Substitutions in a minibinder against 8-oxo-dGTP diphosphatase

The target was 8-oxo-dGTP diphosphatase from Bacteroidales.

Target sequence: MSTQEDIIDVVAAVVRDDDRYLCVQRRRSHRAYNSEHWEFPGGKVKAGESRHEALLREIREEMDWDVYVGRPLGCVVHAYPDFTIRLWPYLCKPGDGPFTLLEHLDARWLTREEAEGLNWTAADRQVLALLP

Starting binder sequence: GNHLRRAIRILRKIIKPLEDKINKAQAIIDPLMELEGIFKEAGLTELAEEANDTAWPYAKHSTKLLIKLIPLKQILNKVEKELEDAENNQ

All structures and effects of substitutions were inferred from computational predictions rather than measured.

(1) Per the model, E36M, K40R and K64E together probably impaired recognition severely relative to the starting design, which remained the baseline. Binder Glu36, on helix 1, had formed a salt bridge with target Arg71, whereas binder Lys40 and Lys64 only grazed the target. Losing that charge pair may have mattered, but the variant could not be placed reliably.

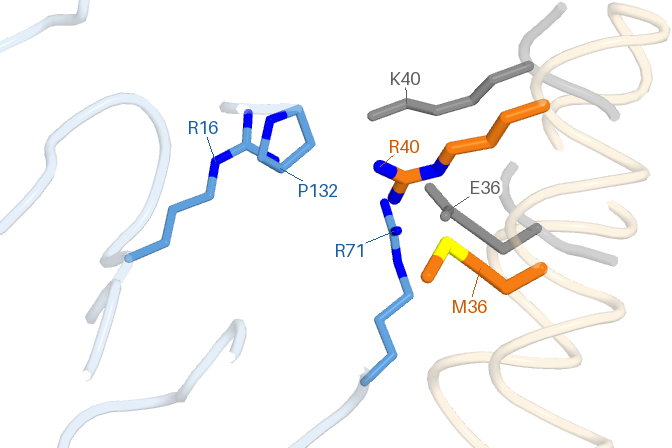
K40R and E36M beside target Arg16, Arg71 and Pro132, with old side chains gray, new ones orange and target residues blue. The close-ups each come from a single predicted structure, whose polar contacts are dashed; only those that persist from model to model count as bonds in the text.

(2) For the Q26S, W56Y and I70N variant, the predicted verdict was a greatly impaired binder. On helix 2, Trp56 had covered target Tyr68, Val69, Gly70, Leu91, Cys92 and Lys93, and Ile70 had rested against target Glu53 and Leu56. Both replacements reduced nonpolar surface, a plausible cost, though no dependable complex emerged to apportion blame.

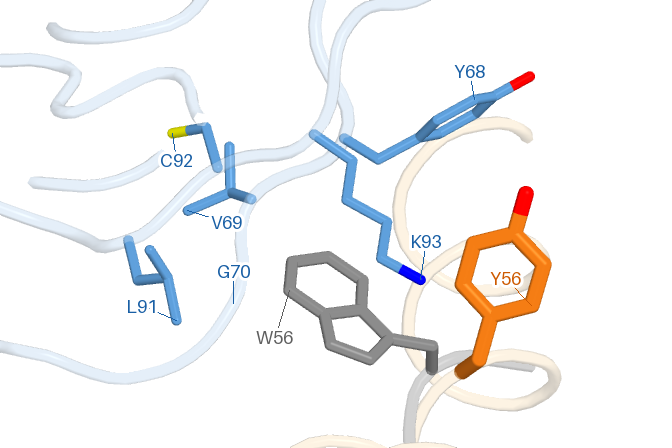
W56Y, overlaid on the baseline pose, with target Tyr68, Val69, Gly70, Leu91, Cys92 and Lys93.

(3) The binder was changed by K60L and I70H, and a large predicted impairment followed. Binder Lys60 had lain against target Tyr68. Histidine may have suited target Leu56 less well than the aliphatic isoleucine, but the binding geometry was uncertain and neither substitution was isolated.

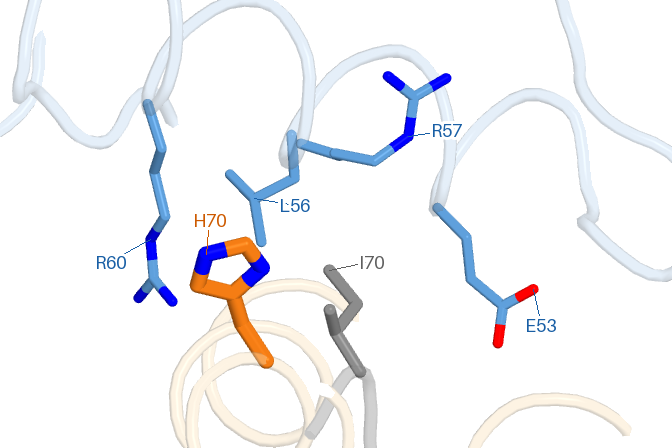
I70H with target Glu53, Leu56, Arg57 and Arg60.

(4) In essence, K40L with K60M moved predicted binding neither up nor down, and the baseline stood. Binder position 40 lost its marginal touch on target Pro132, while Met60 still packed against target Tyr68. That contact probably depended on side-chain length more than charge.

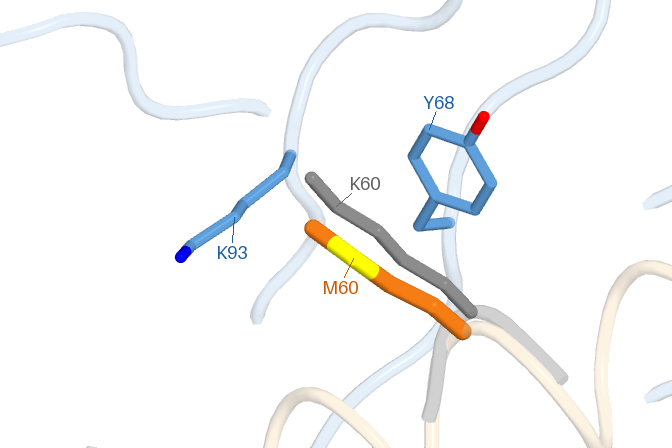
K60M with target Tyr68 and Lys93.

(5) When I67L was introduced into the baseline, predicted binding improved, and the substitution was carried forward. On helix 2, Ile67 had packed against target Asp66; leucine kept that contact and also reached target Leu56. Moving the branch one carbon outward apparently improved the fit without adding volume.

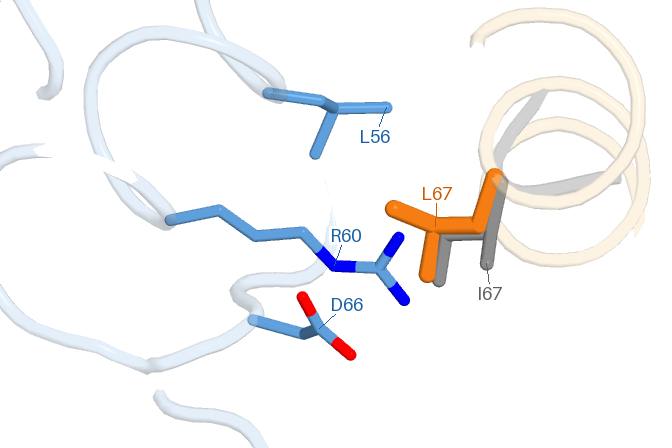
I67L with target Leu56, Arg60 and Asp66.

(6) According to the model, T63M probably impaired recognition greatly. Binder Thr63 had packed against target Leu56 and Tyr68 and hydrogen-bonded to the backbone of Val69. Methionine, lacking a hydroxyl, preserved only the packing. New contacts elsewhere apparently could not compensate, and binder Lys40 now approached the like-charged target Arg16.

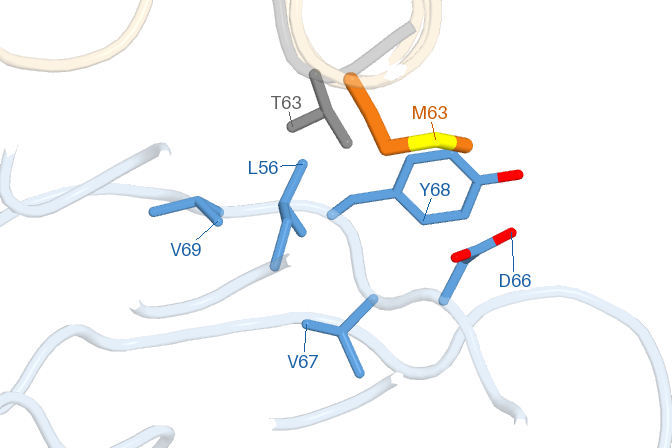
T63M with target Leu56, Asp66, Val67, Tyr68 and Val69.

(7) For W56I, T63F and I70K, the computed verdict was a severely impaired binder. The substitutions removed the broad indole ring, deleted the hydroxyl that bound target Val69, and put a charge where isoleucine had met target Leu56. Any could have contributed, as the model found no convincing bound arrangement.

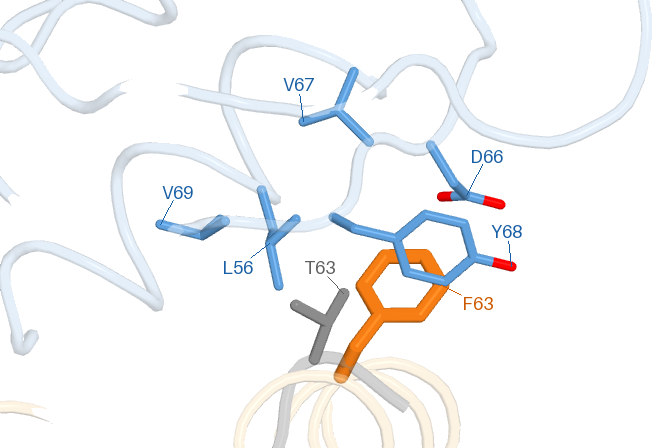
T63F with target Leu56, Asp66, Val67, Tyr68 and Val69.

(8) The binder was altered by K73R, and the predicted consequence was impairment. On helix 2, Lys73 had packed against target Glu53, formed a salt bridge with it, and hydrogen-bonded to the backbone of target Gly48. Arginine kept only the salt bridge, suggesting that the shape of the charged group mattered too.

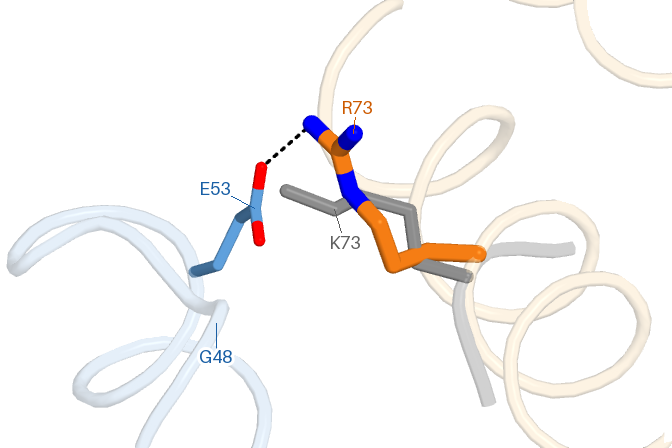
K73R with target Gly48 and Glu53.

(9) Taken together, K40M and L69Y pushed predicted binding downward. Binder Tyr69 packed against target Glu53, which leucine had merely brushed, while Met40 made no lasting contact. Binder Lys73 lost its own packing on that glutamate, so tyrosine may have competed with it, although the two substitutions were not separated.

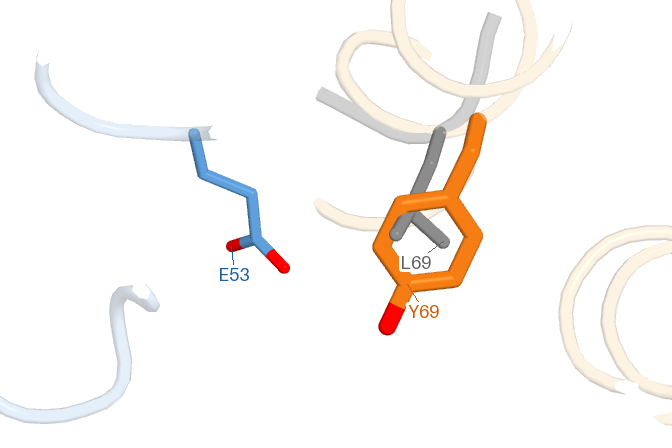
L69Y with target Glu53.

(10) When K60M and L67W entered the baseline, modelled binding weakened. Binder Met60 still met target Tyr68, and Trp67 added target Arg60 to the existing contacts with Leu56 and Asp66. These contacts did not explain the decline. Because K60M had been tolerated in variant 4, tryptophan's bulk was the likelier, though unproven, cause.

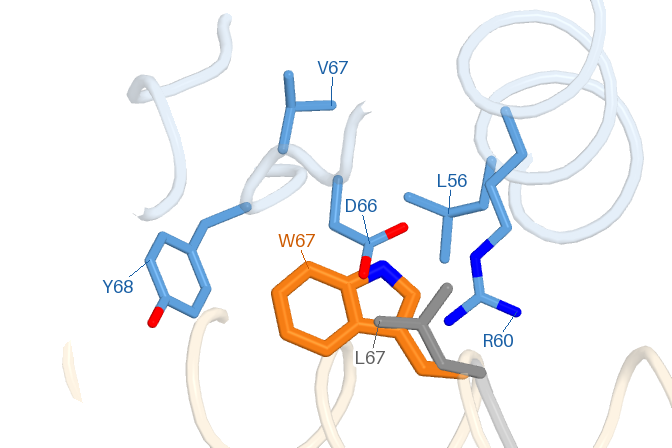
L67W with target Leu56, Arg60, Asp66, Val67 and Tyr68.

(11) Per the model, M33Y with L66Y probably enhanced recognition greatly, and this variant became the baseline. On helix 1, Tyr33 kept methionine's packing against target Gly70 and Arg71, reached Pro72, and hydrogen-bonded to the Arg71 backbone. On helix 2, Tyr66 added target Glu53 to leucine's contacts with His52 and Leu56. This comparison alone could not divide the credit.

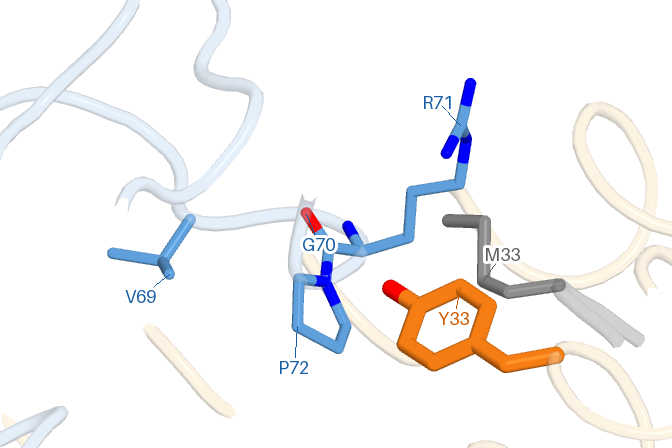
M33Y with target Val69, Gly70, Arg71 and Pro72.

(12) For the reversion Y66L, the predicted verdict was an equivalent binder, so the baseline kept Tyr66. Leucine gave up target Glu53 but still covered His52 and Leu56. Since this variant differed from variant 5 only by M33Y, the preceding gain could be assigned to binder Tyr33, plausibly through its hydrogen bond and wider packing.

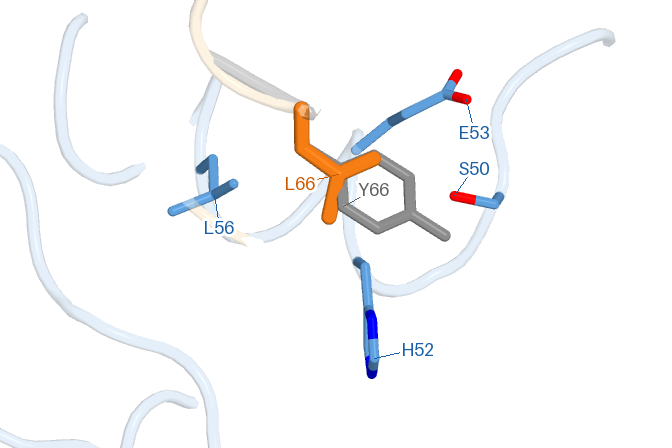
Y66L with target Ser50, His52, Glu53 and Leu56.

(13) The binder was changed by P57K, S62Q and Y66L; predicted enhancement followed, and all three were carried forward. Binder Lys57, like the proline, made no persistent target contact, Gln62 only grazed target His52, and Leu66 again relinquished target Glu53. The contacts did not account for the gain. Removing proline may have steadied helix 2, but P57K was not tested alone.

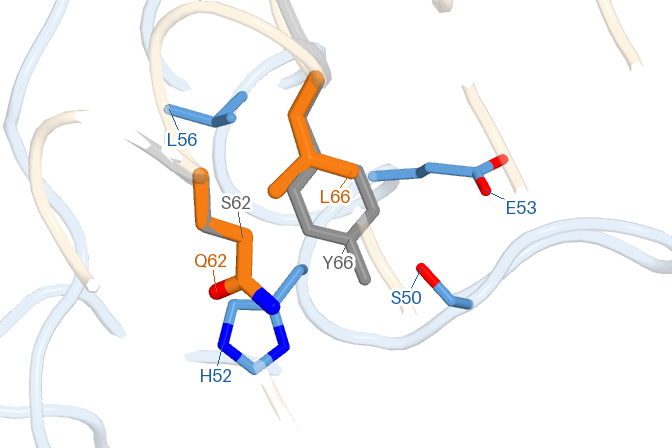
Y66L and S62Q with target Ser50, His52, Glu53 and Leu56.

(14) On its own, T63F pushed predicted binding downward. Phenylalanine packed against target Leu56, Tyr68 and now Asp66, but lost the hydrogen bond to the Val69 backbone, as methionine had. Binder Leu67 also lost both its packing contacts, suggesting that the ring crowded its neighbor one helical turn away.

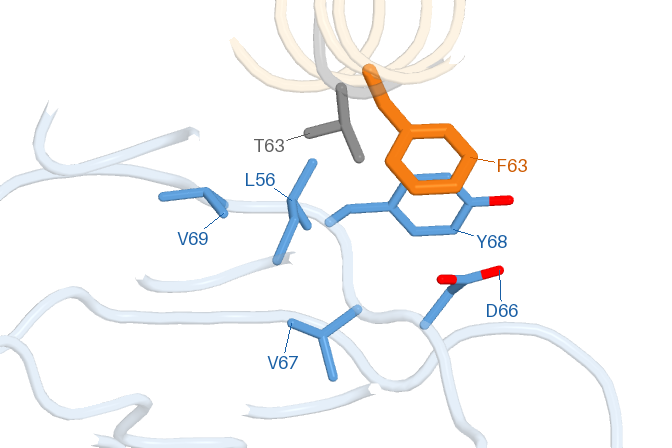
T63F with target Leu56, Asp66, Val67, Tyr68 and Val69.

(15) When W56H, L66M and L67V were introduced into the baseline, predicted binding weakened sharply. Histidine offered the target's strands a smaller ring than tryptophan, and valine may have fallen short of target Leu56. Without a trustworthy bound structure, these explanations remained conjecture.

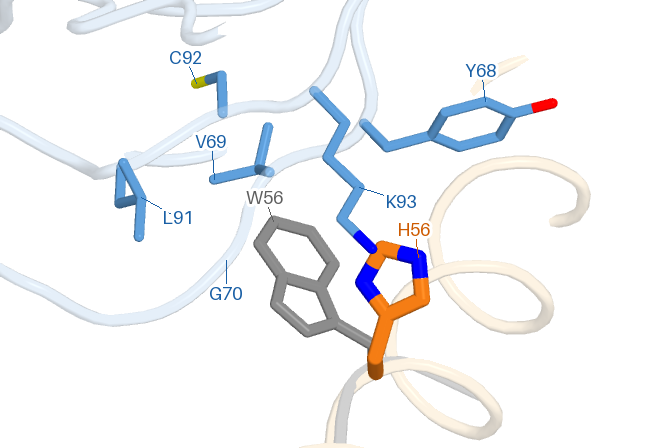
W56H, overlaid on the baseline pose, with target Tyr68, Val69, Gly70, Leu91, Cys92 and Lys93.

(16) By the model's estimate, W56Q probably impaired recognition. Binder Gln56 formed a hydrogen bond with target Lys93 but surrendered tryptophan's packing across the strands, from Tyr68 to Gly70 and Leu91 to Lys93. A polar link was apparently a poor exchange for that broad coverage.

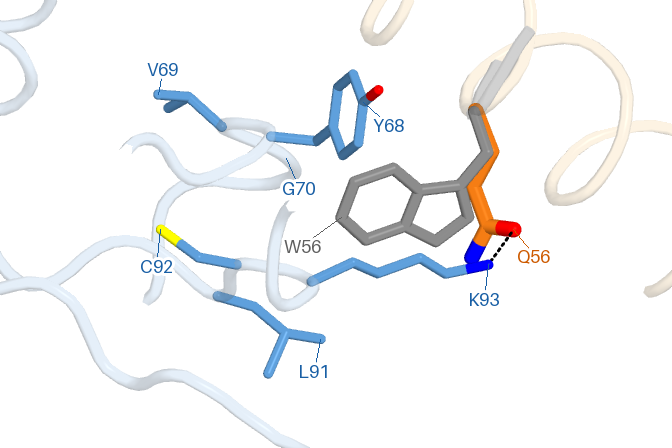
W56Q with target Tyr68, Val69, Gly70, Leu91, Cys92 and Lys93.

The best design overall was variant 13, which differed from the start by M33Y, P57K, S62Q and I67L. Its interface was modelled with confidence, and its predicted binding was far better than that of the starting design.

Final binder sequence: GNHLRRAIRILRKIIKPLEDKINKAQAIIDPLYELEGIFKEAGLTELAEEANDTAWKYAKHQTKLLLKLIPLKQILNKVEKELEDAENNQ

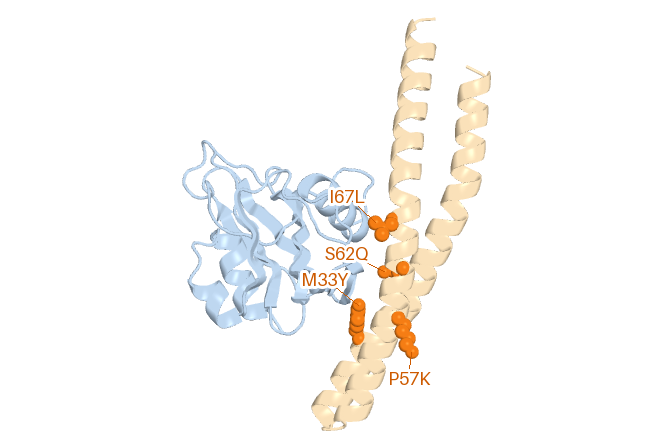
The final complex, with the target pale blue, the binder pale orange and side chains that differ from the start as orange spheres.

For this target, the predictions favored aromatic coverage of the strands combined with hydrogen bonds to the backbone. Binder Trp56 supplied the broadest packing, while binder Tyr33, Thr63 and Lys73 bonded to the backbones of target Arg71, Val69 and Gly48, respectively. Binder Glu36 and Lys73 complemented the charges of target Arg71 and Glu53. Around target Leu56, the predictions favored medium-sized aliphatic side chains, namely binder Leu66, Leu67 and Ile70, although tyrosine served about equally at position 66.

The predictions disfavored bulky residues without a hydroxyl at binder position 63, glutamine at 56 and arginine at 73. With less certainty, since other substitutions accompanied them, they also argued against the other smaller residues tried at 56, polar or charged residues at 70, tryptophan or valine at 67, tyrosine at 69 and loss of the acid at 36.